# Reading a nanobody interface: tubulin-specific chaperone A

The target is tubulin-specific chaperone A from Sordariomycetes.

Target sequence: MPAPSPLTIATQSVQRLVKEEKYYRKELTQQSERVKKLEAELKAAGSDADGNSGFVLKQEQKAVDETRAVFAPLNKRIEEAVQRLEEQIATAESENAPPEEIAKAKEALELGKSVEEPPVA

Starting nanobody, numbered sequentially: EVQLLESGGGEVQPGGSLRLSCAASGFSVDDDYMSWYRQAPGKQREWVSVITLAGFTRYAESVKGRFTISRDNAKNTLYLQMSSLRAEDTAVYYCAKTSDVFTMMDVDGADYWGQGTLVTVKP

The two are predicted to dock like this:
């Protein structure tokens, strides 16, 4: 297999980082739903009679916090990859790179630019 | 051409420490999901640890707190620092890479594998 072009490398970097963001976004959504259920169950019971429900809630909340913390550095890495991809698209267009490579790169660029805010818990 | 070359395995007493290395070529270790797997005698290969593109780390429950995955991008090398080793950690350890975050912890998810390095924790 020939070595991938700089354009292909930059394209794949954005695609993989965006996919990683989706992975953590899915995880955060699931964790947040579990926390909401636990909060509702504790409120409906009117008390934390055995103390264990409050501990379980605290552990699930910690998992939410840990997952939420990944997005700032991940989004920064995505922004850096998007910037590199923009540079490689400009270079590839000036060198008349294959149109299908440029099209894939522009599609990846759109994906990377659409990642603007971390999800709310 | 992608190649992964593990080293650093050996014999150690319980409670001891080892650092495994995986020299990579044909790609950059920060451009893919880099992982460690292990296979104990007579058992199926199991996932041990992964470092993601953004640099986050995940660990199998059996090794959490004792093993640390890291990478050195300048040397293009993946590491697994193992401490508080136990007899059940005896295995051939494999360096692996994949491009897919959703399969990065799956036994069948890796695109490329190293040859493995044997770690033996003596009873």
């Amino acid at each position: 297999m020939p070595a991938p072009s700089p354009l292909t490398i930059a394209t794949q970097s954005v695609q993989r980082l965006v996919k990683e963001e989706k992975y953590y976004r899915k995880e955060l959504t699931q964790q947040s739903e579990r926390v909401k259920k636990l909060e509702a169950e504790l409120k409906a019971a009117g008390s934390d009679a055995d103390g264990n429900s409050g501990f379980v809630l605290k552990q699930e909340q910690k998992a939410v916090d840990e997952t939420r913390a990944v997005f700032a550095p991940l989004n920064k890495r995505i922004e850096e990859a998007v910037q590199r991809l923009e540079e490689q698209i400009a270079t590839a267009e000036s060198e008349n790179a294959p149109p299908e490579e440029i099209a894939k790169a522009k599609e990846a660029l759109e994906l990377g630019k659409s990642v603007e805010e971390p999800p709310v818990a | 051409e992608v190649q992964l070359l593990e080293s650093g395995g050996g014999e150690v007493q319980p409670g001891g420490s080892l650092r495994l290395s995986c020299a990579a070529s044909g790609f950059s270790v920060d451009d893919d999901y880099m992982s460690w797997y292990r296979q104990a005698p007579g058992k199926q290969r199991e996932w041990v640890s992964v470092i993601t593109l953004a640099g986050f780390t995940r660990y199998a429950e059996s090794v959490k707190g004792r093993f640390t995955i890291s990478r050195d991008n300048a040397k293009n090398t993946l590491y697994l620092q193992m401490s508080s080793l136990r007899a059940e950690d005896t295995a051939v350890y494999y360096c692996a890479k994949t491009s897919d975050v959703f399969t990065m912890m799956d036994v069948d998810g890796a695109d490329y594998w190293g040859q493995g390095t044997l770690v033996t924790v003596k009873p």

Every structure and every effect on binding described here is computed rather than measured.

## Step 1: Y33R and S99I

Q: Do Y33R and S99I improve on the starting nanobody, our template?

A: No, predicted binding is far worse. In CDR1, Y33 hydrogen-bonds to the target's E20 and R16 backbone, while S99 in CDR3 rests against R16. Arginine might seem a natural partner for acidic E20, but the variant cannot be placed reliably on the target, leaving the cause unclear.

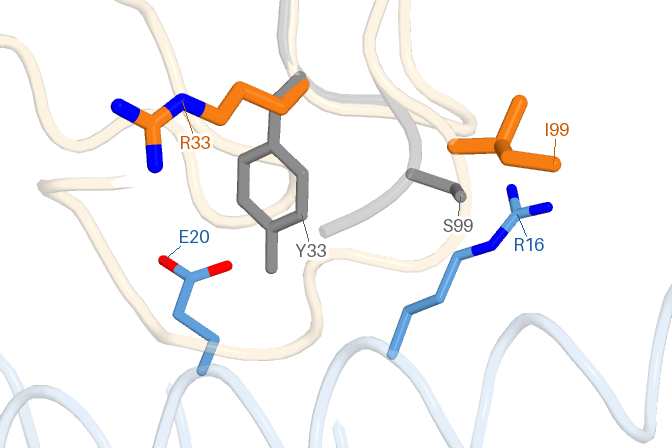
Y33R and S99I overlaid on the template's pose near target R16 and E20, with old side chains gray, new ones orange and target residues blue. Only one of the repeated predictions is pictured each time, with dashes for its possible hydrogen bonds; the text follows the consensus of the predictions, so the two can differ.

## Step 2: D32L and M104I

Q: Do D32L and M104I undermine what the template does well?

A: Yes, severely, according to the prediction. Leucine cannot make the salt bridge that joins CDR1's D32 to target R16, and isoleucine reshapes a CDR3 side chain lying against target Y23. No dependable pose emerges, and either mutation could be responsible.

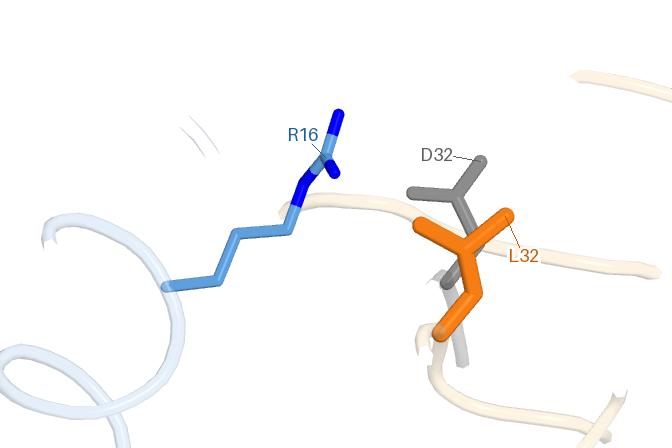
D32L beside target R16.

## Step 3: Y33I and M104V

Q: Briefly, what do Y33I and M104V do to binding?

A: They are predicted to impair it badly. The template's Y33 reaches target E20 and R16, and its M104 meets target Y23. Shorter, beta-branched replacements may fit poorly, though their contacts are too uncertain to confirm this.

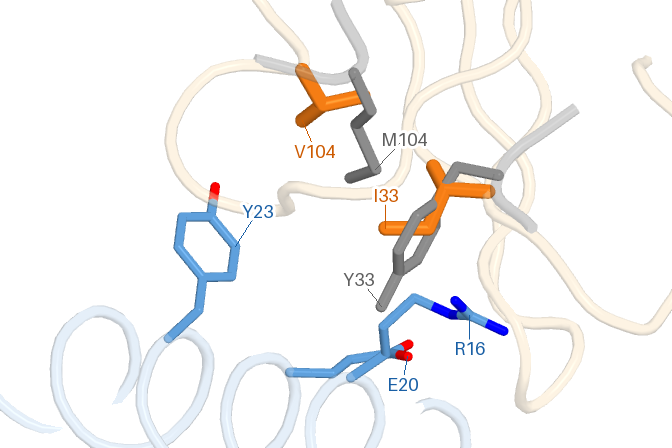
Y33I and M104V with target R16, E20 and Y23.

## Step 4: Y33K and R58V

Q: Is the variant with Y33K and R58V an improvement?

A: No, it is a large predicted setback. Besides the tyrosine, the binder gives up R58 in CDR2, which hydrogen-bonds to target Y23 and pairs with target E27. Valine's side chain can do neither, and the model finds no convincing pose.

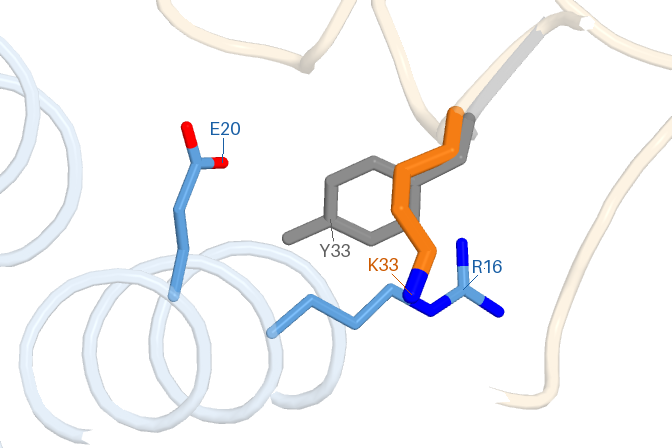
Y33K laid onto the template's pose beside target R16 and E20.

## Step 5: D100E and V101I

Q: Do D100E and V101I undercut the template?

A: Yes, modelled binding weakens. In CDR3, D100 forms a salt bridge with target K19, and V101 nestles against target K19, E20 and Y23. Each mutation keeps the chemistry and adds a carbon, so space may be tight, although the variant's placement is uncertain.

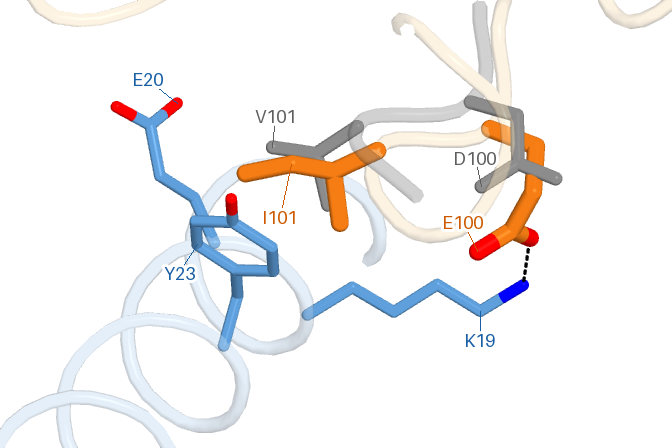
D100E and V101I near target K19, E20 and Y23.

## Step 6: D32W and V101E

Q: In short, how do D32W and V101E affect binding?

A: Predicted binding falls sharply. Tryptophan removes the charge that pairs with target R16, while glutamate puts an acid where valine touched target E20. Repulsion between the acids is plausible, but there is no trustworthy pose to check it against.

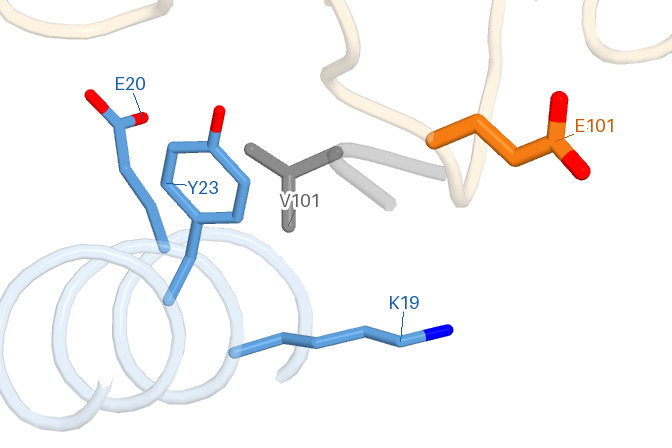
V101E superimposed on the template's pose, with target K19, E20 and Y23.

## Step 7: D100Y and F102M

Q: Do D100Y and F102M make a better binder?

A: No, a much poorer one in the prediction. CDR3 loses both the acid that pairs with target K19 and the ring lying against target K19 and Y23. The new contacts cannot be assigned, nor the two effects separated.

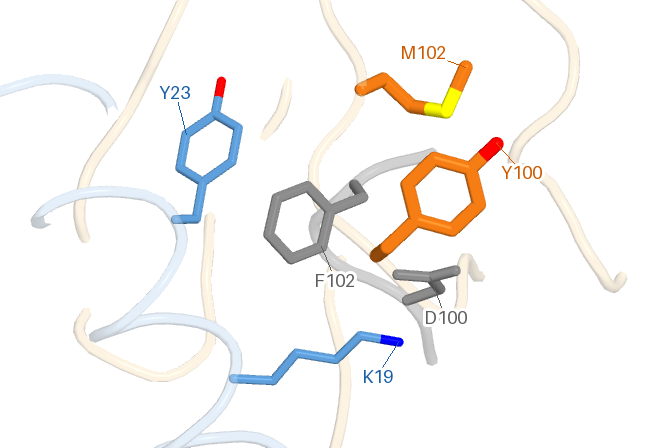
D100Y and F102M overlaid on the template's pose near target K19 and Y23.

## Step 8: A54L and S99G

Q: Do A54L and S99G erode the template's binding?

A: Yes, computed binding declines. In CDR2, A54 only grazes target L17, E20, L74 and R77, whereas leucine settles against L74. However, glycine at 99 keeps little of serine's contact with target R16, and binder F56 loses touch with target P73. The added packing apparently fails to cover the costs.

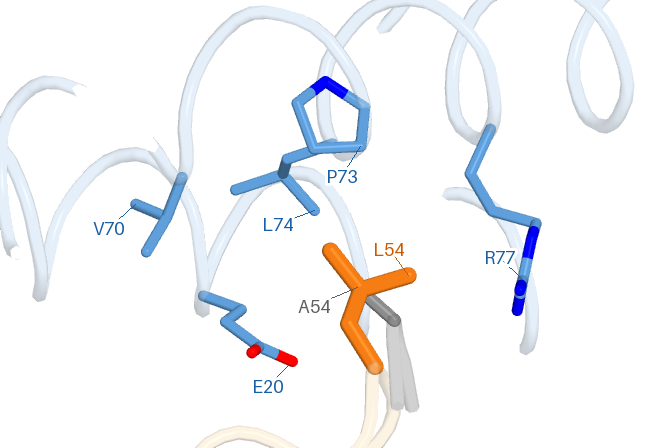
A54L among target E20, V70, P73, L74 and R77.

## Step 9: Y33L and R58Q

Q: Briefly: Y33L plus R58Q, and binding?

A: There is essentially no predicted effect, so the template stays. L33 has no lasting contact with the target, and Q58 trades arginine's bonds to target Y23 and E27 for a hydrogen bond to target Y24. Binder D32 gains packing against target R16, while binder K97 brings a positive charge near that arginine.

The contacts do not readily explain the tie, but it shows that Y33 is replaceable in at least one setting.

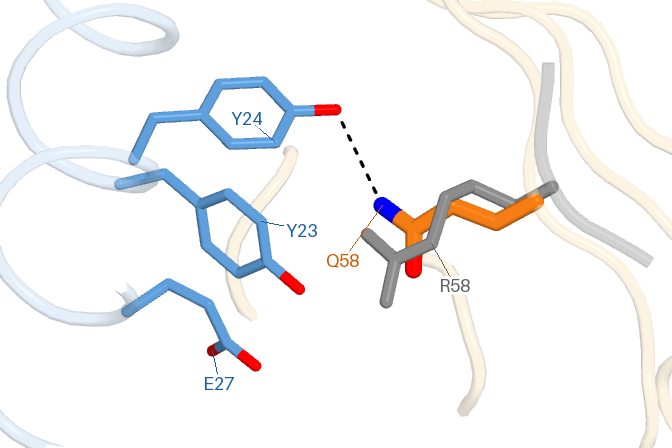
R58Q with target Y23, Y24 and E27.

## Step 10: L53I and V101I

Q: Are L53I and V101I an advance on the template?

A: No, they set predicted binding back. In CDR2, I53 still touches target R16 and R77, but loses leucine's packing against target L17 and its backbone hydrogen bond to target E20. I101 loses contact with target K19. Binder D31 gains a salt bridge to R16, seemingly too little to offset the altered shapes.

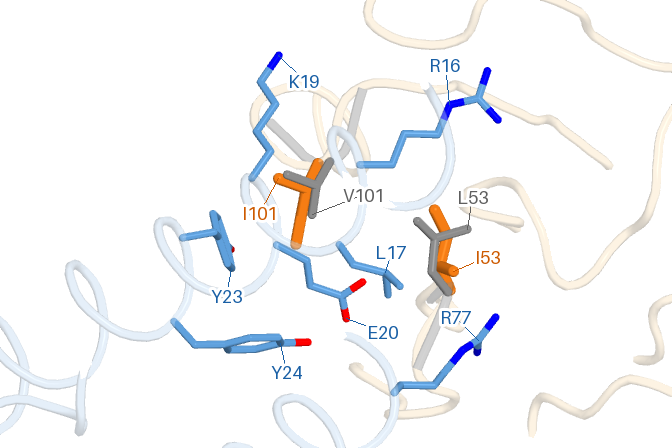
L53I and V101I amid target residues including R16, L17, K19, E20 and R77.

## Step 11: D100Q and F102T

Q: Do D100Q and F102T undermine the template?

A: Yes, binding is expected to weaken. Neutral Q100 only brushes target K19, where aspartate made a salt bridge. T102 sustains none of phenylalanine's contacts with target K19 and Y23, so CDR3 probably holds this helix more loosely.

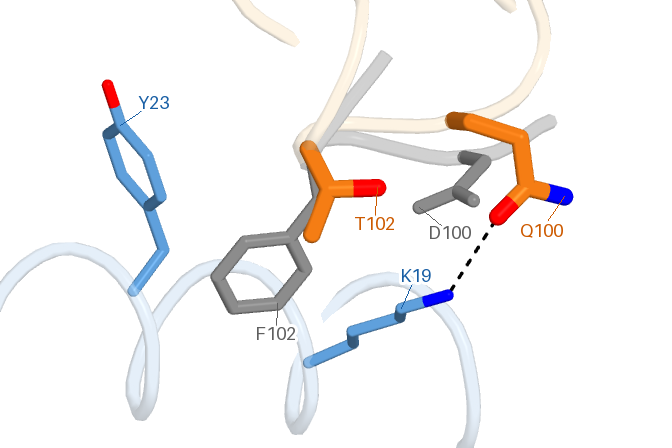
D100Q and F102T beside target K19 and Y23.

## Step 12: F56K and F102E

Q: In brief, what do F56K and F102E do to binding?

A: They improve it in the prediction, and this variant becomes the template. K56 keeps phenylalanine's packing against target Y24 and V70, though not P73, and adds a salt bridge to target E27 and a hydrogen bond to target T67. Lysine's hydrocarbon stem and charged tip seem to suit this mixed surface.

E102 still touches target K19 but leaves Y23. Elsewhere, binder D31 gains bonds to target S13 and R16, and binder T52 to target Y24. Neither mutation can take sole credit.

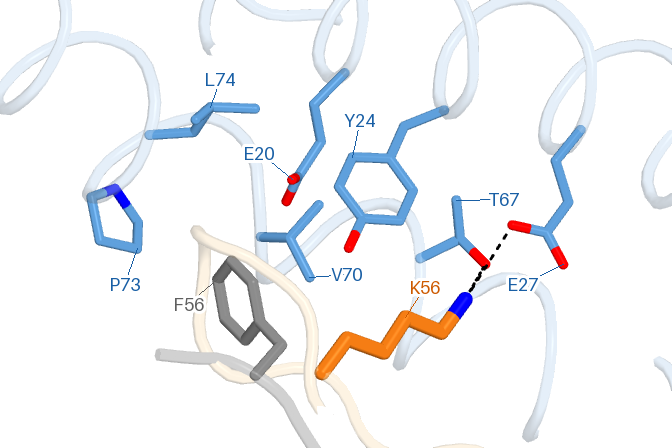
F56K surrounded by target residues including Y24, E27, T67, V70 and P73.

## Step 13: Y33K and L53N

Q: Do Y33K and L53N improve on the new template?

A: No, modelled binding drops steeply. Y33 hydrogen-bonds to target E20, and L53 lies against target R16, L17 and E20. Lysine and the polar asparagine may be unable to reproduce that packing, although no reliable pose shows what they do instead.

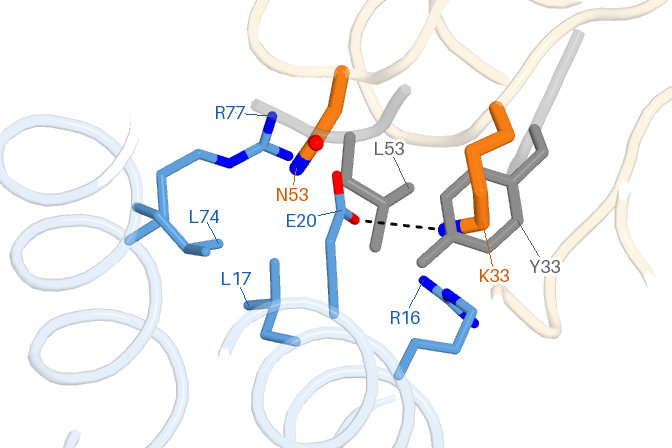
Y33K and L53N with target R16, L17, E20, L74 and R77.

## Step 14: D30Y and T52R

Q: Do D30Y and T52R work against the template's strengths?

A: Yes, predicted binding suffers, despite several new contacts. Y30 in CDR1 keeps a backbone hydrogen bond to target R77 and adds packing there. Where T52 hydrogen-bonded to target E20 and Y24, R52 retains the Y24 bond and forms salt bridges to target E20 and E27. Binder E102 also gains bonds to target K19 and Y23.

However, binder D31 exchanges its side-chain bonds to target S13 and R16 for a salt bridge to R77, and binder A54 loses its backbone bond to E20. The displaced interactions may matter more than the new ones.

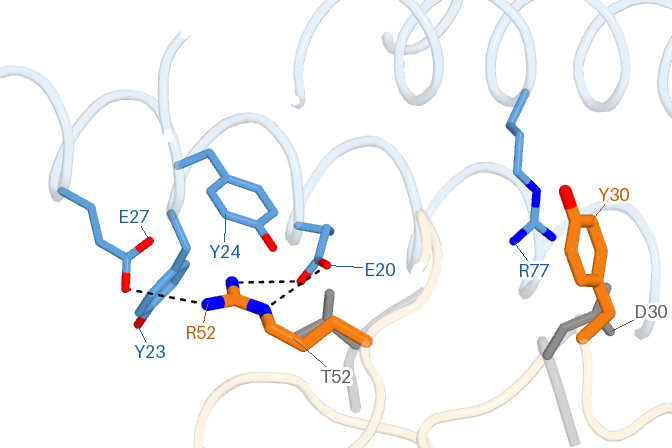
D30Y and T52R near target E20, Y23, Y24, E27 and R77.

## Step 15: D32F and R58W

Q: Briefly: D32F plus R58W, and binding?

A: Predicted binding improves, and both mutations join the template. F32 lies against target R16 and W58 against target E27, each replacing a salt bridge. Binder K56 also loses its bonds to target E27 and T67, and binder E102 its packing against target K19.

Exposed salt bridges compete with water, so covering these side chains with rings may be worth more. That is no general rule, since D32W fared badly alongside V101E.

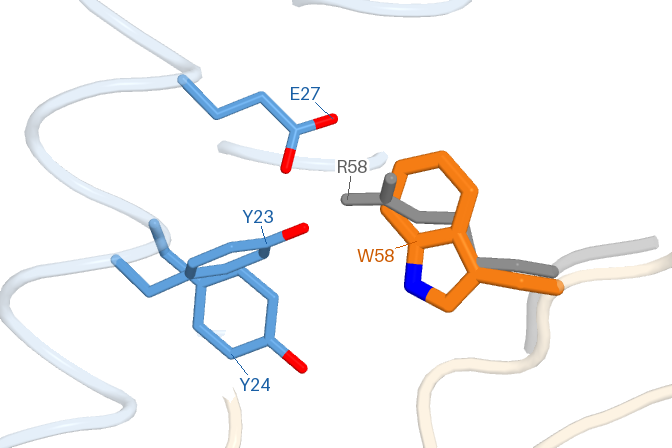
R58W beside target Y23, Y24 and E27.

## Step 16: D31W and F32S

Q: Do D31W and F32S undermine what the template does well?

A: Yes, computed binding is weaker. W31 spreads over target S13, L17 and R77, but gives up aspartate's hydrogen bond to S13 and salt bridge to target R16. Small S32 scarcely reaches R16. The looser hold on that arginine may outweigh the new packing, which includes binder V101 on target E20 and binder E102 on target K19.

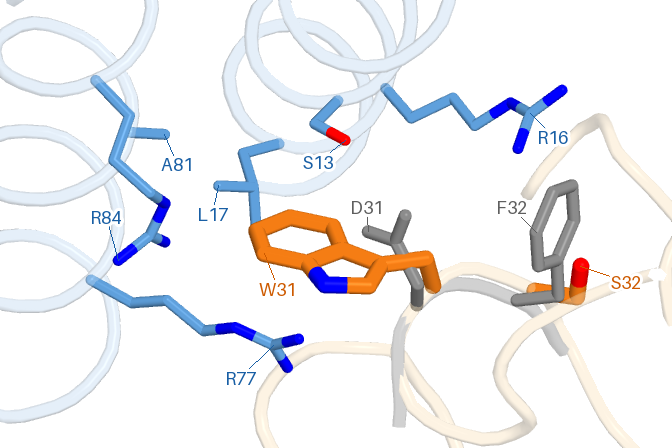
D31W and F32S with target residues including S13, R16, L17 and R77.

## The resulting design

The best design is the template from step 15. It carries D32F, F56K, R58W and F102E, has a confidently modelled interface, and is predicted to bind far better than the start.

Final sequence: EVQLLESGGGEVQPGGSLRLSCAASGFSVDDFYMSWYRQAPGKQREWVSVITLAGKTWYAESVKGRFTISRDNAKNTLYLQMSSLRAEDTAVYYCAKTSDVETMMDVDGADYWGQGTLVTVKP

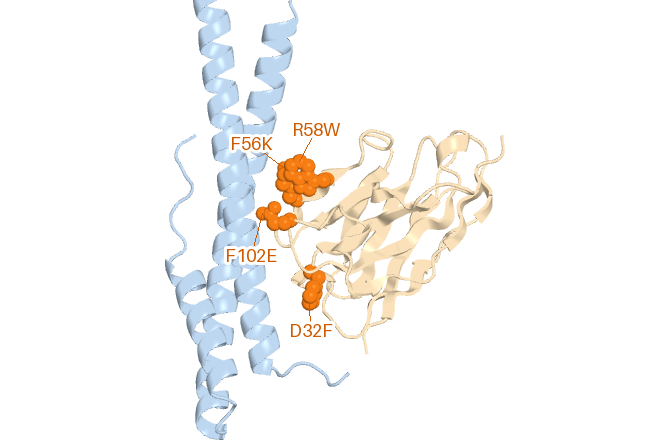
The whole final complex, with the target pale blue, the binder pale orange and side chains that differ from the start as orange spheres.

## What this target wants from a binder

The predictions favor a blend of packing and polar bonds across the target's helices. Because mutations came in pairs, preferences at individual positions are inferences.

Around target R16, the favored binder has an acid at 31 and phenylalanine at 32. Target E20 takes hydrogen bonds from binder Y33, a compact T52 and the backbone at 53 and 54, while leucine at 53 covers target L17. Further along, lysine at 56 lies against target Y24 and V70, and tryptophan at 58 against target E27. In CDR3, aspartate at 100 pairs with target K19, and the hydrophobic V101 and M104 meet target Y23. Position 102 need not be aromatic.

The predictions argue against a positive charge at binder position 33, arginine at 52, a tiny side chain at 32, and replacing L53, S99, D100, V101 or M104, even with similar residues. They favor added contacts when the binder also keeps its hold on target R16, K19 and E20.